Target, a DUF4440 domain-containing protein from Actinomycetes: MDDPAEFLRRYERATNSHDIARLAPLIAADASYWFTDGSHHGRDDVLAAIARTFRTITDETYSLSEVAWLYRDADHVACRYRFRWSGTVDGRSASGAGRGTAVLIRSADGWQVQHEHLSH

Starting design, a 69-residue minibinder: SPEAEERARLQAEVDRLRDEVNALIEKSKEPDKDFVKLFLIMQGGDDIADNKKKITELKALIAEIKAAN

Predicted complex (target, then binder):
Amino acid sequence: MDDPAEFLRRYERATNSHDIARLAPLIAADASYWFTDGSHHGRDDVLAAIARTFRTITDETYSLSEVAWLYRDADHVACRYRFRWSGTVDGRSASGAGRGTAVLIRSADGWQVQHEHLSH
Amino acid sequence: SPEAEERARLQAEVDRLRDEVNALIEKSKEPDKDFVKLFLIMQGGDDIADNKKKITELKALIAEIKAAN
């Protein structure tokens, strides 16, 4: 049985694997992601954007903290969190942080991200 | 308020220029390198001073990508 908190830990681990194949099942087919550098719609476009970020930030470590559950029922969750990342960009150490808002939906096989909005 | 209107105007301009850069990157000669530049520009904050800086840098990046093509 998959609870949303365990899902967020899986999502964090999949992100840190830097392996698109581990993220793909965690993203809804019609997901929308609003990153600060661009917006993406549909699982394939979202995965392409994430793959580009993996190439941009090498050796990335990514973490979520301060999770707040804004809404939850059997099939839908809305939550907020802080995120941090560090790694190498253009050959130099770099890091960033900000806030995230996510909507999760329950599918037959568990939770998936329907929408994520990252901001400062 | 006048400050709130200015924040919204600057944010809309940043969004427009970011979208223009993304469209140029898809056809640029070095899309991954150009994306790194966009990514770094967009890491700044979103207050008035930050967005003015982003606008300046995004316009310079647009000109750079166009000149390289």

The site on the target comprised helix residues Arg52, Thr53, Arg55 and Thr56, strand residues Gly38, Trp85, Val89 and Gly96, and loop residues Thr36, Asp37, Ile57, Asp90 and His120. The binder faced it with helices 1 and 2 and the loop leading to helix 3.

All structures and binding effects described here were computed, not measured. Each mutant was made from the working design, meaning the best design up to that point, and compared with it.

## F39I

With F39I, predicted binding was much weaker. Phe39, on binder helix 2, had rested against the target's Thr56, Ile57 and Trp85, and the mutant could not be placed reliably on the target. Isoleucine is also hydrophobic, but it is smaller and branches close to the backbone, so it probably could not cover this largely nonpolar patch as the flat ring did. Phe39 stayed.

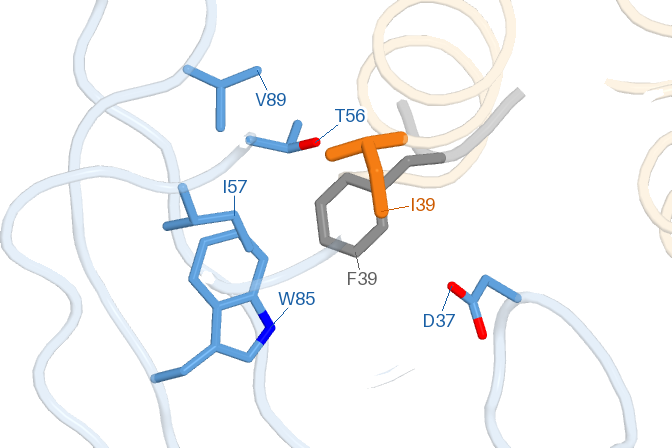
F39I with target Asp37, Thr56, Ile57, Trp85 and Val89, showing the old side chain in gray, the new one in orange and target residues in blue. In every panel, a dashed line is a polar contact in that particular model; the discussion ignores those that don't recur across predictions.

## R18K

R18K left predicted affinity about the same. Arg18, on binder helix 1, had lain against the target's Asp37. Lysine kept that contact and added a hydrogen bond to the backbone of target Thr36. Either long, positive side chain seemed to suit this acidic spot, and the change was not adopted.

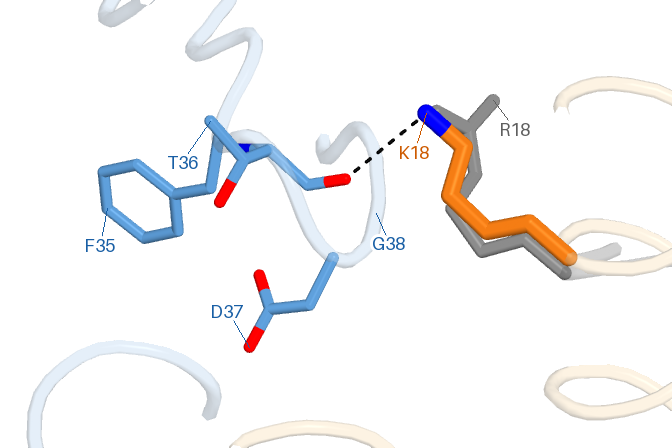
R18K beside target Phe35, Thr36, Asp37 and Gly38.

## D32K

The modelled interaction got stronger with D32K. Asp32, on binder helix 2, had formed a salt bridge with the target's Arg55, whereas lysine made no lasting contact with the target. The contacts did not explain why giving up a charge pair should help, though the pair was evidently dispensable here. This mutant became the working design.

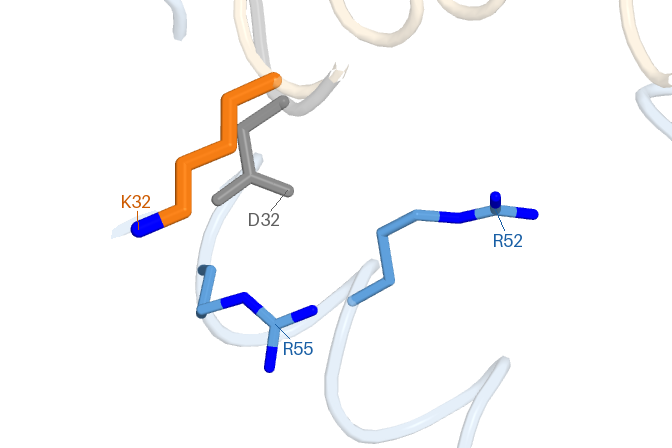
D32K with target Arg52 and Arg55.

## A63E

A63E made no appreciable difference to predicted binding. Position 63 lay on binder helix 3, where neither alanine nor glutamate engaged the target, so the added charge had no partner across the interface. Ala63 was retained.

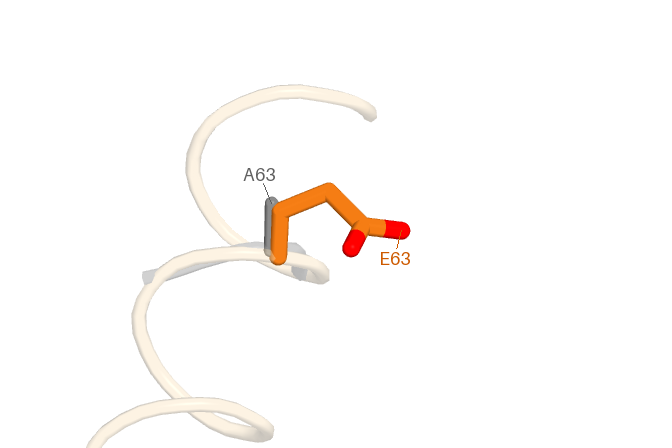
A63E, with no target residue near enough to draw.

## G44A

Predicted affinity held steady after G44A. Gly44, in the binder loop after helix 2, had hydrogen-bonded through its backbone to the target's His120, and alanine did the same. A backbone bond needs no particular side chain, and there was apparently room for a methyl group. The working design kept glycine.

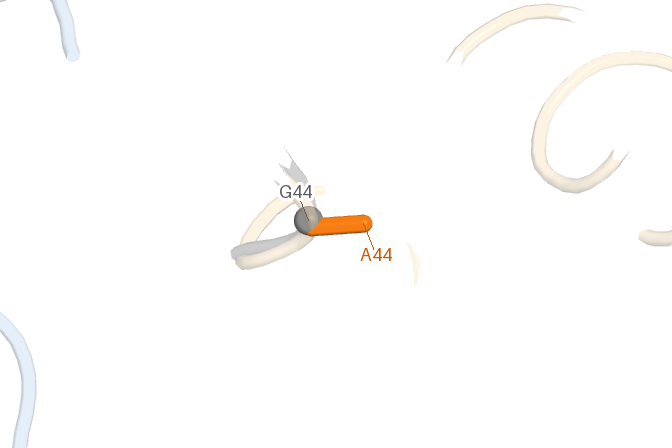
G44A, with no target residue within drawing range.

## G44R

G44R made the modelled interface deteriorate sharply. In place of the backbone bond from binder Gly44 to target His120, there was no dependable bound arrangement. Since alanine had been tolerated, the loss of glycine was an unlikely cause. Arginine's positive charge or its particularly long side chain may have been unsuited to this loop. The mutant was discarded.

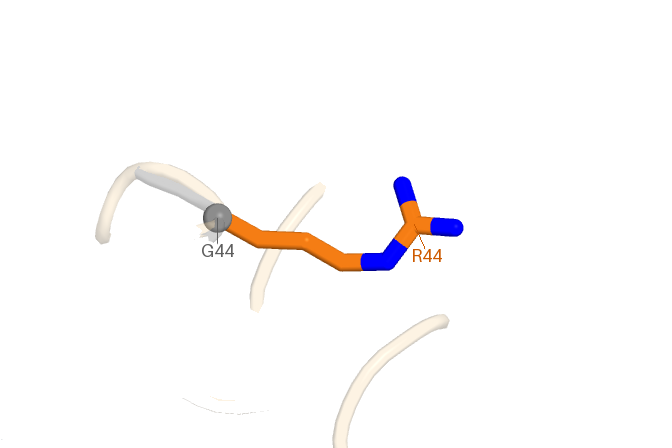
G44R laid onto the earlier design's pose, with no target residue close enough to show.

## R18S

Predicted affinity was far lower for R18S. Binder Arg18 had reached the target's Asp37, but with serine the binder's position became uncertain. Taken with the lysine result, this suggested that the position needed length, positive charge or both, and a short, neutral serine offers neither. Arg18 remained.

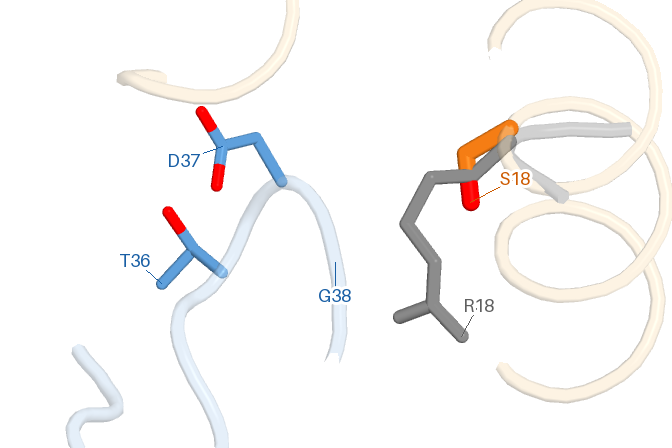
R18S with target Thr36, Asp37 and Gly38.

## R18E+F35D+L38K

The combination R18E+F35D+L38K gave much weaker predicted binding. Arg18 on binder helix 1 and Phe35 and Leu38 on helix 2 had all contacted the target's Asp37, with Phe35 also meeting target Arg52 and Thr56. No convincing complex emerged for the mutant. New carboxylates near Asp37 could have repelled it, and nonpolar surface was removed as well, but the effects could not be separated. None of the changes was kept.

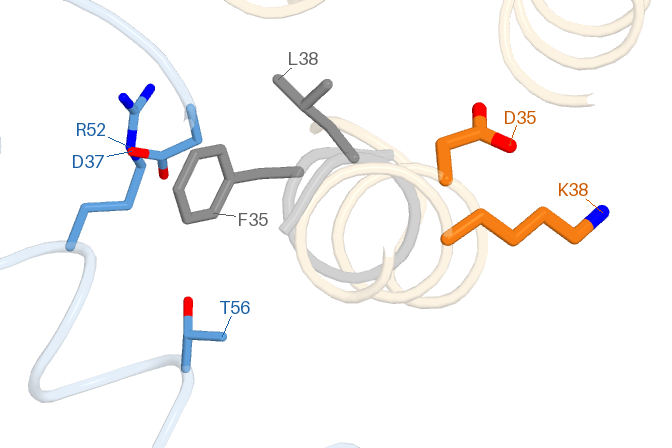
F35D and L38K laid onto the earlier design's pose, with target Asp37, Arg52 and Thr56.

## F35D+Q43L+D46S

With F35D+Q43L+D46S, the modelled interaction got far weaker. On binder helix 2, Phe35 had covered the target's Asp37, Arg52 and Thr56, and Gln43 had leaned on target Trp85. Asp46, in the binder loop, had met target His120. The mutant had no trustworthy placement and was dropped. It shared F35D with the previous mutant, which made the lost ring a suspect, although the accompanying changes could also have been responsible.

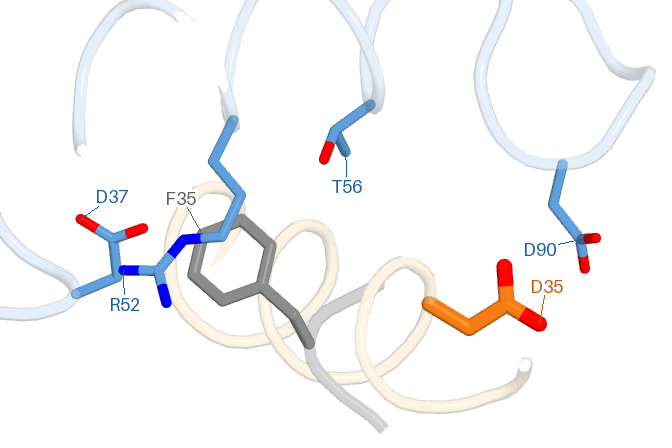
F35D superimposed on the earlier design's pose, with target Asp37, Arg52, Thr56 and Asp90.

## N22R+G45A+D46G

N22R+G45A+D46G lowered predicted affinity greatly. Asn22, on binder helix 1, had hydrogen-bonded to the backbone of target Asp37. In the binder loop, Gly45 had grazed target His120 and Asp46 had sat against it. How the mutant would dock was unclear. Arginine may have been too long to replace the short amide, or moving a glycine may have reshaped the loop. The working design was unchanged.

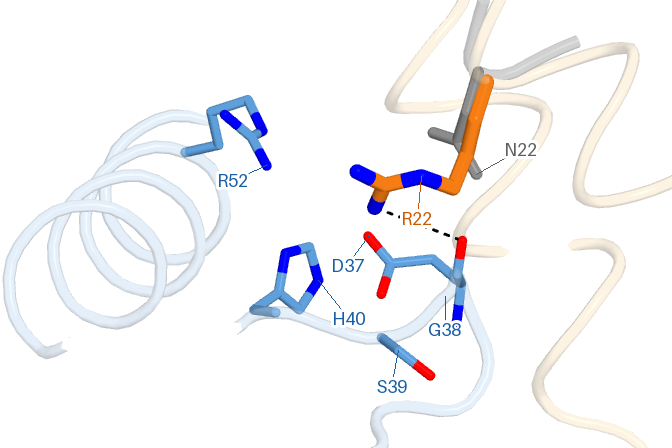
N22R with target Asp37, Gly38, Ser39, His40 and Arg52.

## V36T

The modelled interface improved with V36T. Val36, on binder helix 2, had pressed against the target's Asp90, while threonine made only light contact with target Thr56, Val89 and Asp90. Threonine has nearly the shape of valine, with a hydroxyl in place of a methyl, and it plausibly suited the partly polar surroundings better, though no new hydrogen bond appeared. V36T joined D32K in the working design.

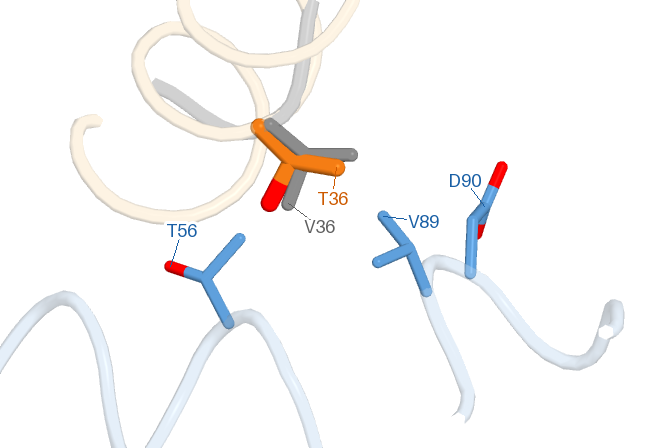
V36T with target Thr56, Val89 and Asp90.

## A63E in the new background

Repeated on the updated working design, A63E again left predicted binding essentially unchanged. This position on binder helix 3 still had no sustained contact with the target, whether alanine or glutamate, and the change was not carried forward.

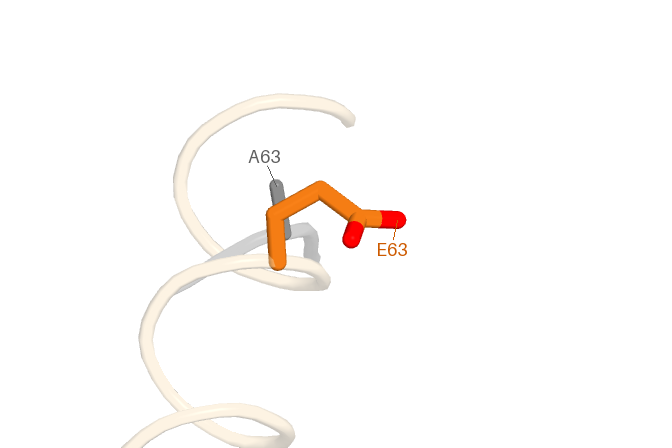
A63E, with no target residue close enough to appear.

## F35D+F39L+D46E

Predicted binding was far weaker with F35D+F39L+D46E. The binder's Phe35 and Phe39 had together spanned the target's Asp37, Arg52, Thr56, Ile57 and Trp85. Binder Asp46 had rested on target His120 and, in this working design, also hydrogen-bonded to it. The mutant yielded no reliable complex and was set aside. Stripping both rings from helix 2 was a likely cause, but the longer acid in the loop could have contributed.

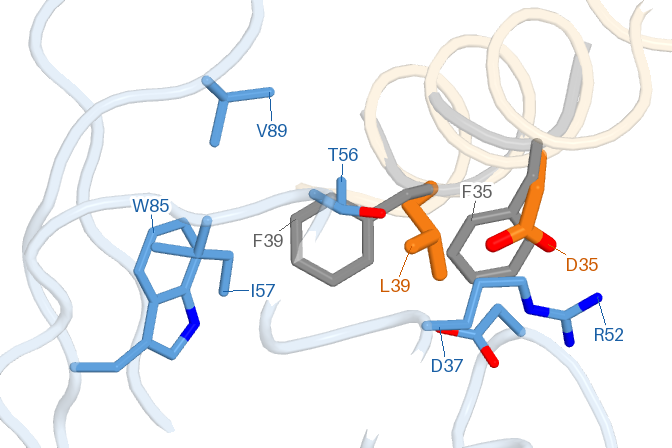
F39L and F35D laid onto the earlier design's pose, with target Asp37, Arg52, Thr56, Ile57, Trp85 and Val89.

## I25T

I25T caused a large deterioration of the modelled interface. Ile25, on binder helix 1, had only brushed the target's Arg52, yet the mutant could not be positioned with any certainty. So slight a contact did not account for the loss. One possibility is that the nonpolar side chain helped hold the binder's own helices in place. Isoleucine was kept.

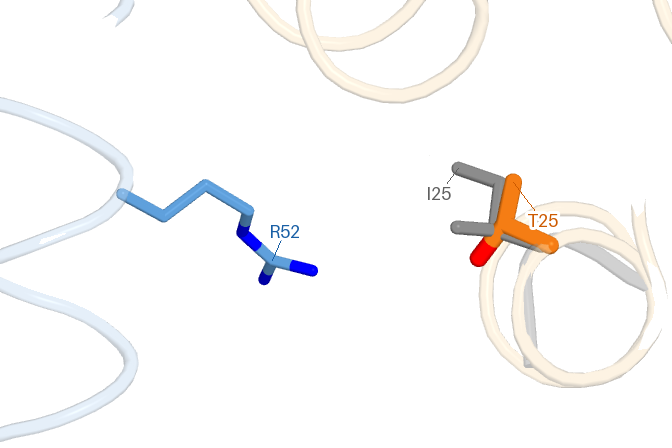
I25T overlaid on the earlier design's pose, with target Arg52.

## N22L+T36N+K54H

For N22L+T36N+K54H, predicted affinity was much lower. Binder Asn22 had bonded to the backbone of target Asp37. The binder's Thr36 had lightly touched target Thr56, Val89 and Asp90, and its Lys54, on helix 3, had just reached target His120. The mutant lacked a well-defined binding mode and was not kept. A leucine side chain cannot form the hydrogen bond that asparagine made, which offered an explanation, but not one separable from the other changes.

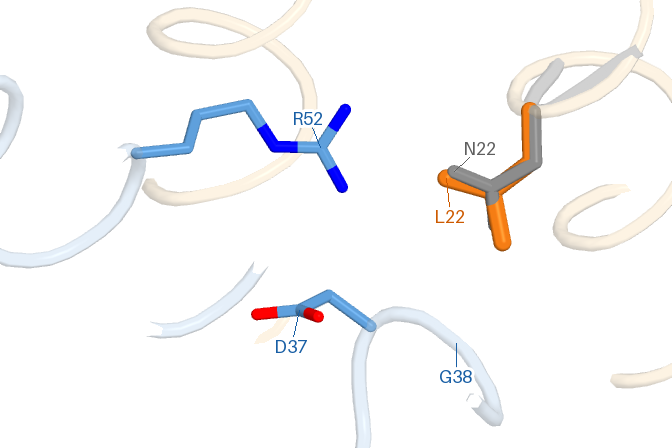
N22L placed on the earlier design's pose, with target Asp37, Gly38 and Arg52.

## K53E

The modelled interaction was about as strong with K53E as without it. Neither lysine nor glutamate at this position on binder helix 3 made a persistent contact with the target, which probably explained why reversing the charge mattered so little. The working design stayed as it was.

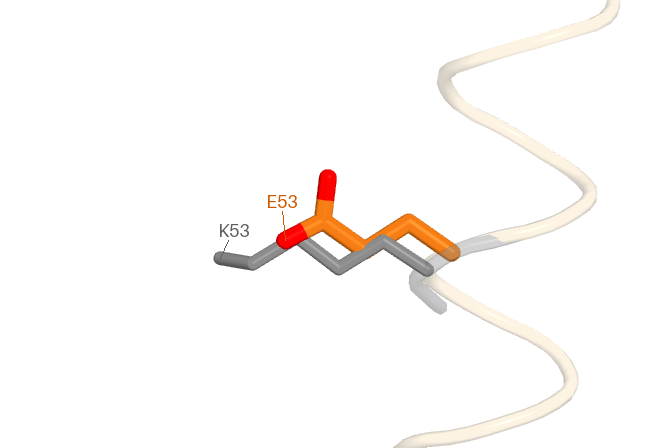
K53E, with no target residue near enough to show.

## K32D+G44A+K53E

K32D+G44A+K53E made predicted binding stronger. Binder Lys32 had been in only glancing contact with target Arg55, and returning to aspartate restored the salt bridge. Binder Ala44 kept the backbone bond to target His120, and Glu53 stayed clear of the target. Meanwhile, hydrogen bonds to His120 from the binder's Asp46 and Gln43 backbone were lost.

The salt bridge could not simply take the credit, because replacing Asp32 had helped earlier, and G44A and K53E had each been neutral alone. The effects seemed to depend on the surrounding sequence, in a way the contacts did not resolve. All three changes entered the working design.

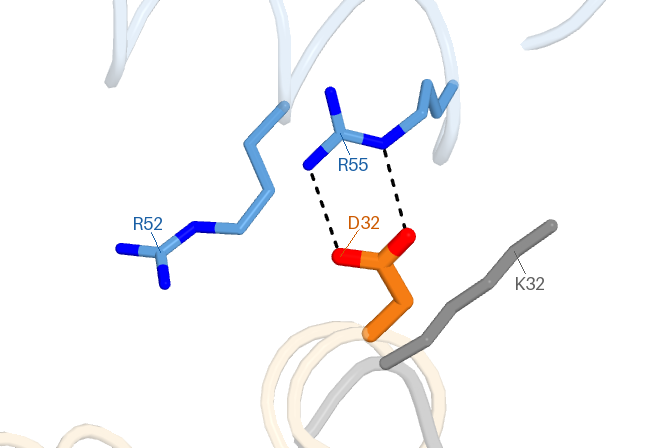
K32D with target Arg52 and Arg55.

## A44Q

A44Q had little or no effect on predicted affinity. Glutamine in the binder loop preserved alanine's backbone hydrogen bond to target His120. A fairly large neutral side chain therefore fitted, hinting that arginine's problem had been its charge or extra reach, although it was tested in a different background. Ala44 was retained.

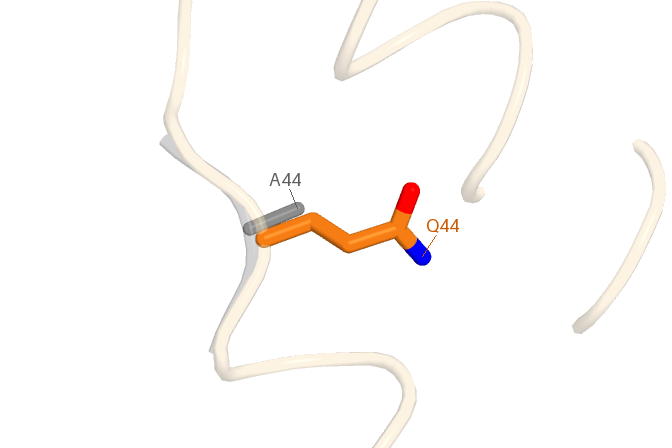
A44Q, with no target residue close enough to draw.

## The final design

The best design overall came from K32D+G44A+K53E: SPEAEERARLQAEVDRLRDEVNALIEKSKEPDKDFTKLFLIMQAGDDIADNKEKITELKALIAEIKAAN

With position 32 back to aspartate, it differed from the start by V36T+G44A+K53E. Its predicted binding was much stronger than that of the starting design, and its interface was modelled with confidence.

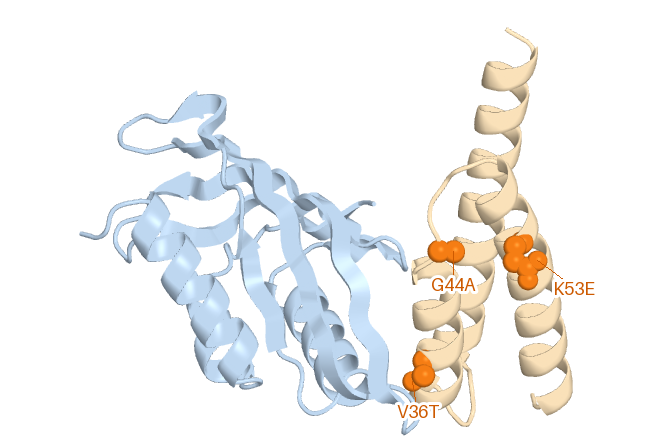
The whole final complex, with the target in pale blue, the binder in pale orange and side chains that differ from the start as orange spheres.

## What the target wants from a binder

The predictions favored a nonpolar face on binder helix 2. The clearest case was aromatic Phe39 against target Thr56, Ile57 and Trp85. Beside it, binder Phe35 covered target Asp37, Arg52 and Thr56, and binder Leu38 met Asp37, though both were changed only in combinations. Binder Leu40 lay on target Val89, while binder Met42 lay on target Thr36 and Asp37 and bonded through its backbone to His120. Neither was varied.

On binder helix 1, the predictions favored a long, positive side chain at 18 near target Asp37, isoleucine over threonine at 25 and, less certainly, a hydrogen-bonding asparagine at 22. Binder position 36 did better with threonine than valine near target Asp90. Binder position 44 held target His120 through its backbone and accepted glycine, alanine or glutamine. The preferred charge at binder position 32 depended on context, and positions 53 and 63 tolerated glutamate.

The predictions argued against replacing the binder's ring at 39 with a smaller aliphatic group, shortening 18 to serine, or putting threonine at 25 or arginine at 44. On the evidence of combined changes only, they also disfavored acidic residues facing target Asp37 and replacing the binder's Asn22 or Asp46.